# Editing a nanobody against a Gnk2-like domain

The starting design is a 116-residue nanobody (VHH) set against a putative Gnk2-like domain-containing protein from Pentapetalae. All structures and binding effects here are computed, not measured in a laboratory.

Target sequence: MLKYADVDFIGQIDNANKIYMWNAQEVDNPTPFNEKVTELLSGLSTTASSSNPKLYATGEVELYKSTKLYGLVQCTRDVSETDCKTLLDGAISELPDCCDAKRGGRVVGGSCNFRYEIYPFVDS

Starting nanobody: QVQLVESGGGLVRTGGSLRLSCAASGSNFRHRTYKWYRQAPGLQREWIATIYSTGHPSYASSVEGRFTGSRENEETVYLYLNNLEPEDTAVYYCEVSDLRERRRYWGQGTQVTVSS

Co-folded model of the target and the binder:
């Protein structure tokens, strides 16, 4: 079993060393799905970086009947709110390259991360 | 056949300025992120700037406030180097990743030499 070594990222504020993961399954109608993913994550980026000491936000949006899109964004506590927004927006801008039409995606960087899925993944 | 070509390096005095260019060809770069790295003699290659497809830049702390990245179009990015110091002497490299294919593409580098 592989384990992430968070220690490798702690000493850097750096977009060069990101880990990208995606669900191999694709959606049937990519364009409106991709728009919803970007819309959700961009909104969460704003929420996480606006008077938010945890630099953390989760949310959900309806995709279509009986299916929801779930999102999470987070930055490490050592970045400013401004830097958090810049890092998250940068990572979100890479979705068309990594994760177009994928039912789930996750990007983990040294200073920020996001995840989206079509199933709930945040413990309540 | 992705190719990246850096240019604009040269010899400059302390406090001087240079503009580096990266020209990309051989693929669709609409959504690609460009990064700038540098490598001083005897040191490891160091990340210094990222320029996202949106045009937004991000910088390493060592160069923030002195260097400015910009994106002219899908195939061309710049790095403006201001207030150069001898410690900025290095070969400067442009990099683009293809995230789905897990490939990194590098240019040949352009030498920047800052004299006292």

Residues are numbered sequentially along each chain, without an antibody numbering scheme. In the nanobody's CDR1, His31 rests on target Pro96, Arg32 forms a salt bridge with target Asp97, and Thr33 hydrogen-bonds to target Glu94. Framework Trp47 lies against target Asp14 and Ala16, and CDR2's Tyr52 covers target Gly90 and Glu94.

In CDR3, Asp98 sits near the like-charged target Asp97, while Leu99 nestles against target Tyr20, Asp97 and Cys98. Arg100 touches target Cys98 and hydrogen-bonds to the backbone of target Asp100.

Each variant is built on, and compared with, the current lead, which begins as this design.

## R100N

The R100N variant is predicted to bind more weakly than the current lead. Arginine reaches along target Cys98 to the Asp100 backbone, whereas with asparagine the complex has no reliable pose. The short, neutral amide may be unable to reproduce that reach.

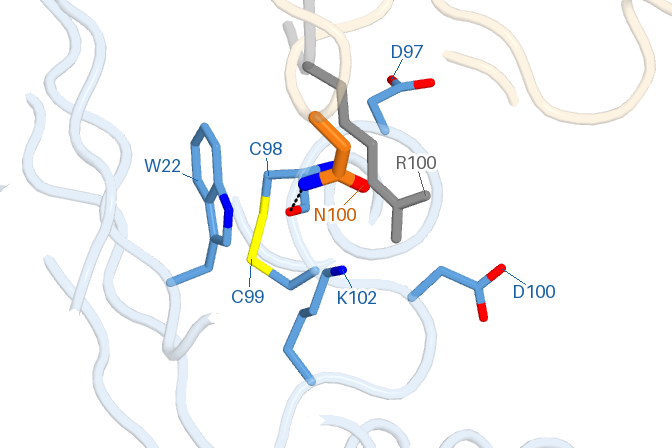
R100N near target Cys98 and Asp100, with the old side chain gray, the new one orange and target residues blue. Here and below, any dashes link polar atoms that lie close in one sampled model; the text follows the consensus of the predictions, so the two can differ.

## L99R

Bottom line on L99R: poorer predicted binding. Leucine's fit against target Tyr20, Asp97 and Cys98 gives way to an uncertain placement. A long, charged side chain probably suits this partly hydrophobic spot badly, despite the nearby aspartate.

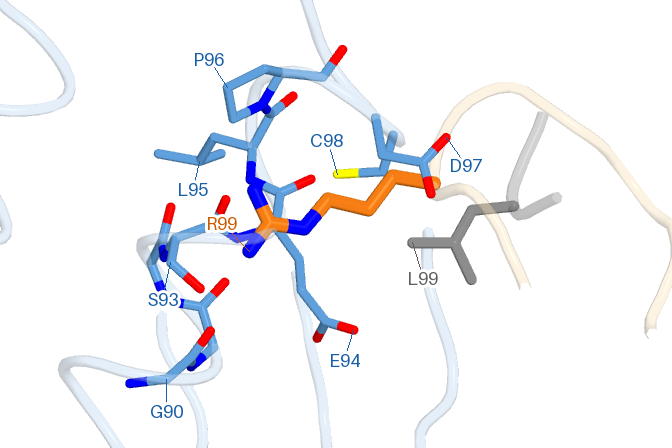
L99R overlaid on the earlier pose, near target Glu94, Asp97 and Cys98.

## Y52N+L99F

Per the model, Y52N+L99F probably lowers affinity. One edit removes the ring covering target Gly90 and Glu94, and the other adds bulk beside target Tyr20. No dependable pose emerges, and either edit could be responsible.

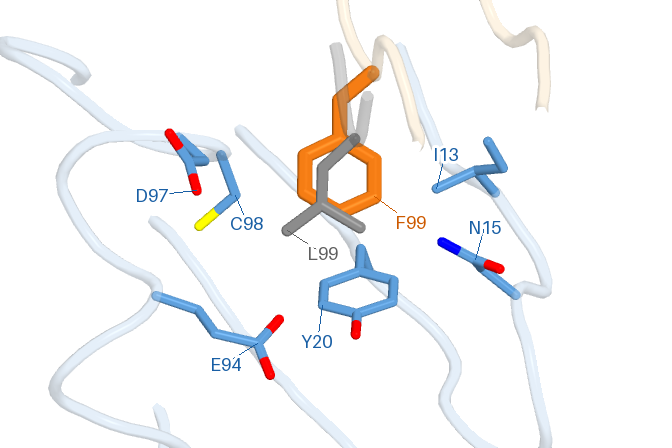
L99F near target Tyr20, Asp97 and Cys98.

## Y52R+L99F

The Y52R+L99F variant is also a weaker binder in the prediction. Arginine could in principle pair with target Glu94, which Tyr52 touches, but the nanobody's position is unresolved. With Phe99 again present, the edits cannot be judged separately.

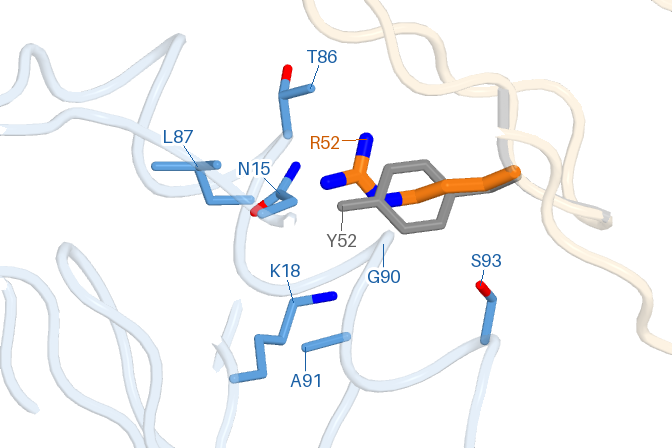
Y52R overlaid on the earlier pose, near target Lys18, Gly90 and Ser93.

## L99T

For L99T, the computed verdict is poorer binding, with no trustworthy docking arrangement. Threonine is smaller and more polar than leucine, so it likely offers too little hydrophobic surface to target Tyr20 and Cys98.

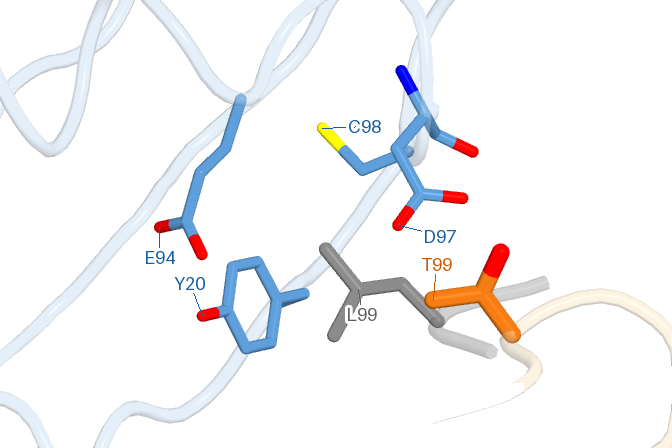
L99T overlaid on the earlier pose, near target Tyr20, Asp97 and Cys98.

## R100K

The model suggests that R100K reduces affinity. Lysine keeps the positive charge, yet the pose becomes doubtful, as with asparagine. The contacts with target Cys98 and the Asp100 backbone may depend on arginine's length and flat, hydrogen-bonding tip.

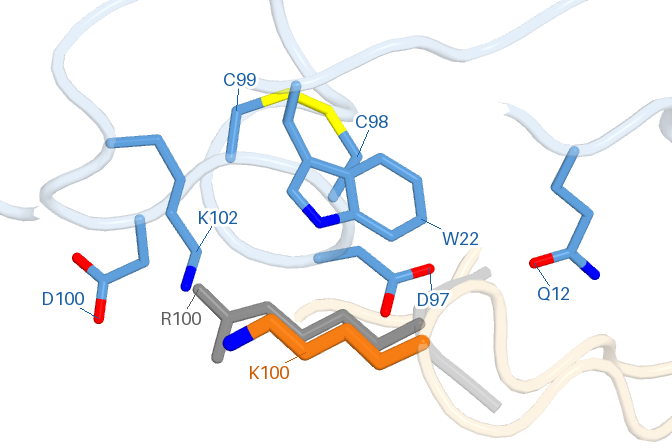
R100K near target Trp22, Cys98 and Asp100.

## Y52H

The Y52H variant is expected to bind less well than the current lead, and its placement is uncertain. Histidine's smaller, more polar ring probably covers target Gly90 and Glu94 less fully than tyrosine does.

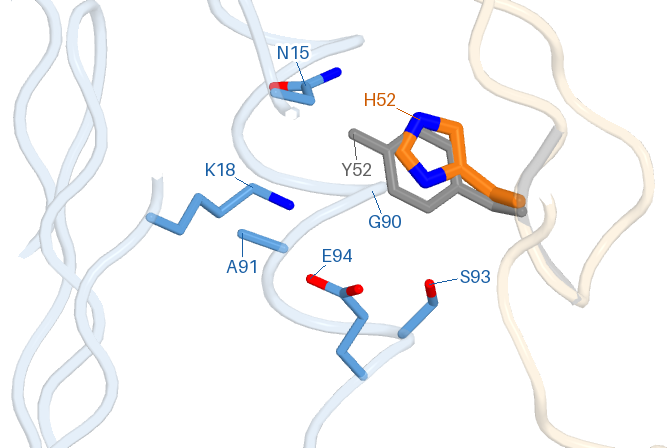
Y52H overlaid on the earlier pose, near target Lys18, Gly90 and Glu94.

## S53R

The upshot of S53R is weaker predicted binding. CDR2's Ser53 only grazes target Ser93, yet arginine here leaves no convincing pose. Crowding is possible, but so faint an original contact explains little.

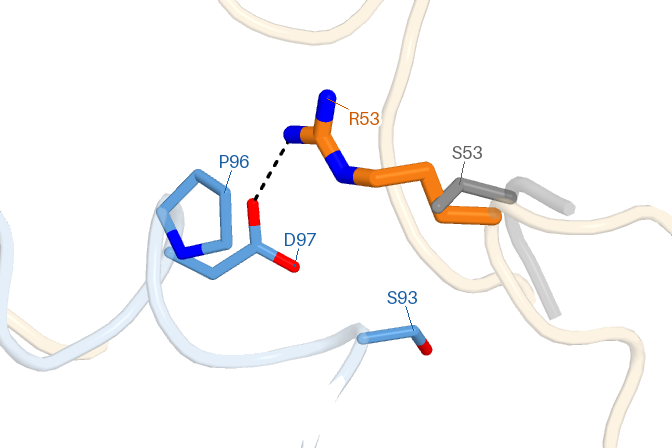
S53R near target Ser93, Pro96 and Asp97.

## Y52W

According to the model, Y52W likely costs affinity. Tyrosine's seat on target Gly90 and Glu94 is replaced by an unsettled complex. Tryptophan is aromatic too, so shape or the missing hydroxyl may matter.

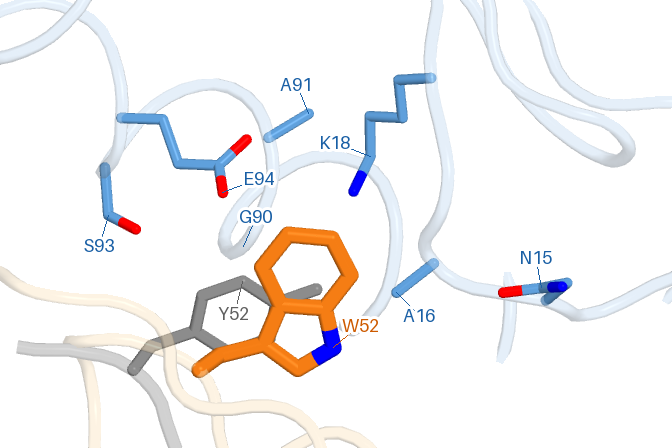
Y52W near target Lys18, Gly90 and Glu94.

## Y52L

The Y52L variant is modelled as a weaker binder, again without a reliable pose. Glycine leaves the target helix exposed to a flat ring, which leucine cannot supply. Together with histidine and tryptophan, this suggests a preference for tyrosine's particular size and chemistry.

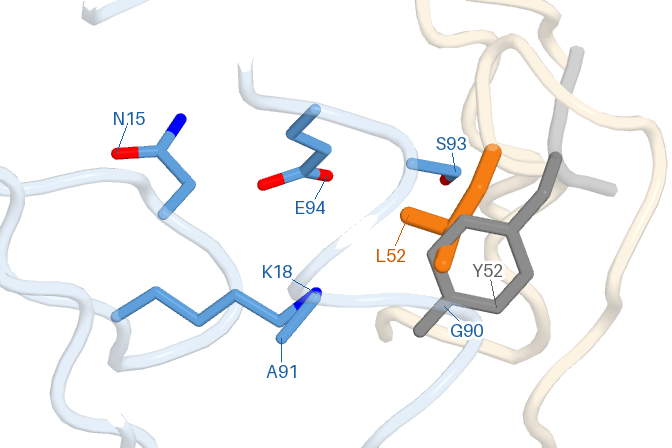
Y52L near target Lys18, Gly90 and Glu94.

## L99I

Bottom line on L99I: improved predicted binding. Isoleucine keeps leucine's contacts with target Tyr20, Asp97 and Cys98. Nanobody Arg100 gains packing on target Trp22, while nanobody Trp47 loses target Ala16. Branching nearer the backbone, with size and hydrophobicity unchanged, may seat CDR3 better. L99I enters the current lead.

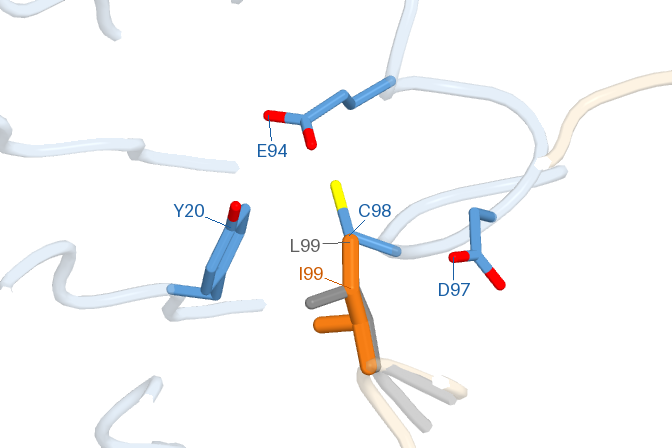
L99I near target Tyr20, Asp97 and Cys98.

## R104K

Per the model, R104K probably lowers affinity. CDR3's Arg104 lies against target Asn15, but lysine finds no lasting partner and the nanobody shifts. Its Lys35 trades a salt bridge with target Asp14 for a hydrogen bond to the Ala16 backbone, and its Trp47 regains Ala16. These gains apparently do not offset the losses.

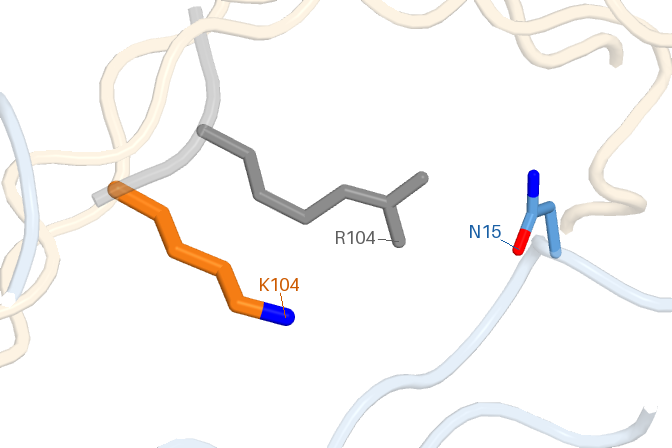
R104K near target Asn15.

## I99Y

The I99Y variant is predicted to bind far more weakly than the current lead, and no credible pose remains. A rigid ring with a polar tip is probably a poor match for the space isoleucine fills among target Tyr20, Asp97 and Cys98.

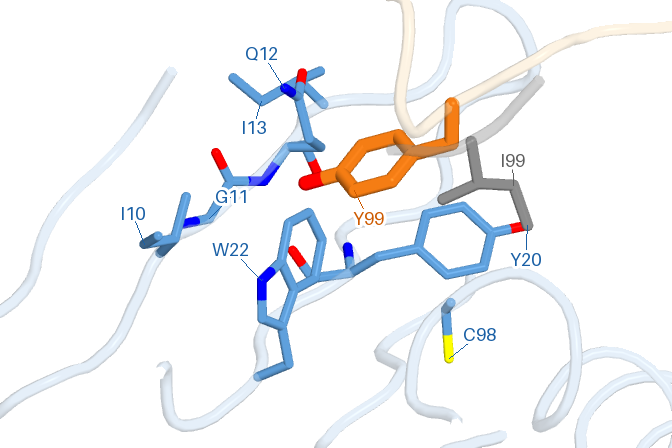
I99Y overlaid on the earlier pose, near target Ile13, Tyr20, Trp22 and Cys98.

## R32S+S58D

For R32S+S58D, the forecast is much poorer binding, with an indeterminate pose. In the current lead, Arg32 only brushes target Asp97, and CDR2's Ser58 has no persistent contact. Both edits make the nanobody more negative, which may be unfavorable against an acidic surface, but neither is tested alone.

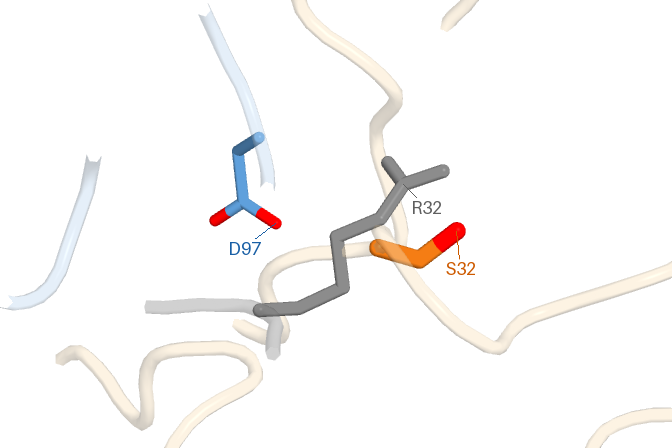
R32S near target Asp97.

## G55A

The model indicates that G55A greatly boosts affinity. CDR2's Gly55 has no stable target contact, whereas alanine packs against target Asp89, and nanobody Trp47 returns to target Ala16. The added methyl group may fill a small gap and stiffen the loop. G55A joins L99I in the current lead.

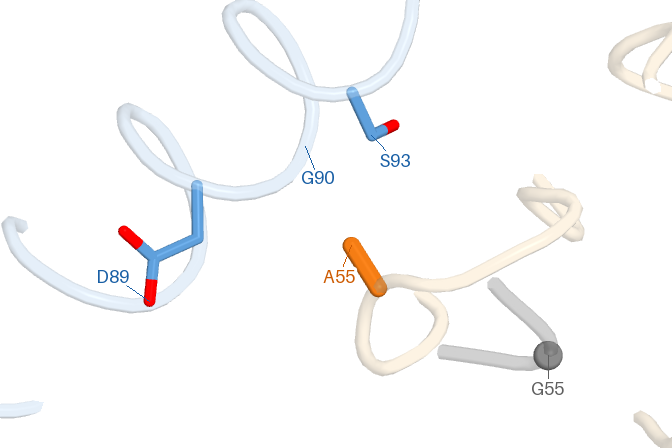
G55A near target Asp89, Gly90 and Ser93, with the old binder overlaid on the new pose.

## Y34R+S53D

The Y34R+S53D variant is a stronger predicted binder than the current lead. Neither CDR1 position 34 nor CDR2 position 53 holds a steady target contact before or after. Nanobody Lys35 gains a hydrogen bond to the backbone of target Ala16, so the effect may be indirect, and it cannot be assigned to either edit. Both are carried forward.

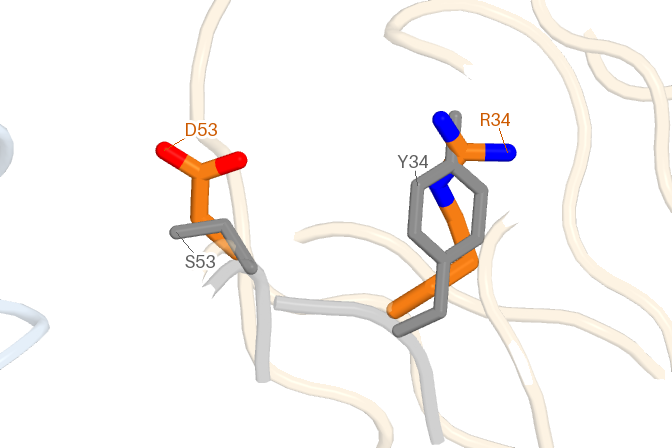
Y34R+S53D, with no target residue close enough to be drawn.

## I99F

Bottom line on I99F: far poorer predicted binding. Phenylalanine retains target Tyr20, Asp97 and Cys98 and also reaches Ile13 and Trp22. However, nanobody Arg100 loses target Trp22 and Cys98, and nanobody Lys35 loses its bond to target Ala16. The ring seems to win its contacts by displacing other binder residues, so isoleucine stays.

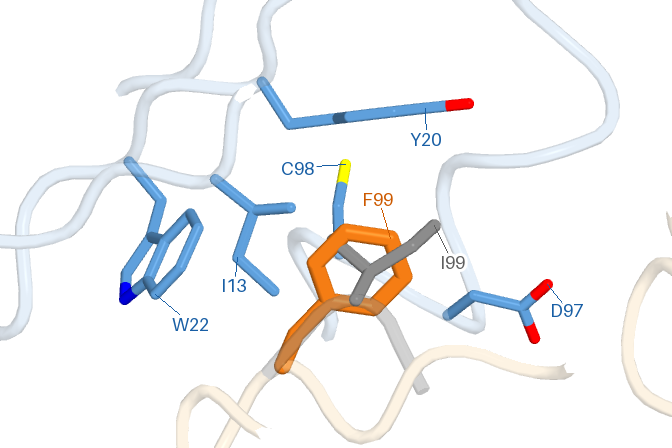
I99F near target Ile13, Tyr20, Trp22, Asp97 and Cys98.

## The resulting design

The best design is Y34R+S53D+G55A+L99I. It has a confidently modelled interface and is predicted to bind far better than the start.

Final nanobody: QVQLVESGGGLVRTGGSLRLSCAASGSNFRHRTRKWYRQAPGLQREWIATIYDTAHPSYASSVEGRFTGSRENEETVYLYLNNLEPEDTAVYYCEVSDIRERRRYWGQGTQVTVSS

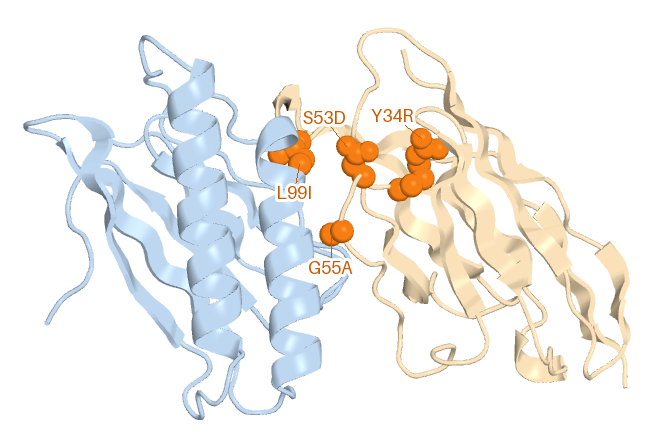
The whole final complex, with the target pale blue, the binder pale orange and the changed side chains as orange spheres.

## What this target wants

The predictions favor a medium-sized aliphatic side chain at binder position 99, preferably isoleucine, against target Tyr20, Asp97 and Cys98. Beside it they favor Arg100, which packs on target Trp22 and Cys98 despite the nearby positive charge of target Lys102. Binder position 52 is best left as tyrosine, which covers target Gly90 and Glu94 and, in the final design, hydrogen-bonds to target Lys18.

Binder Arg32 and Thr33 meet the same helical face at target Asp97 and Glu94. Binder Lys35 and Trp47 hold the target's Ala16 loop through a backbone hydrogen bond and packing. The model prefers alanine to glycine at binder position 55, although its Asp89 contact is not among the final design's main ones. Binder Arg34 and Asp53 are supported only as a pair.

The predictions argue against aromatic, charged or small polar residues at binder position 99, the tested replacements for Tyr52, arginine at 53, and R32S with S58D. They also disfavor shortening Arg100 or Arg104, even to lysine.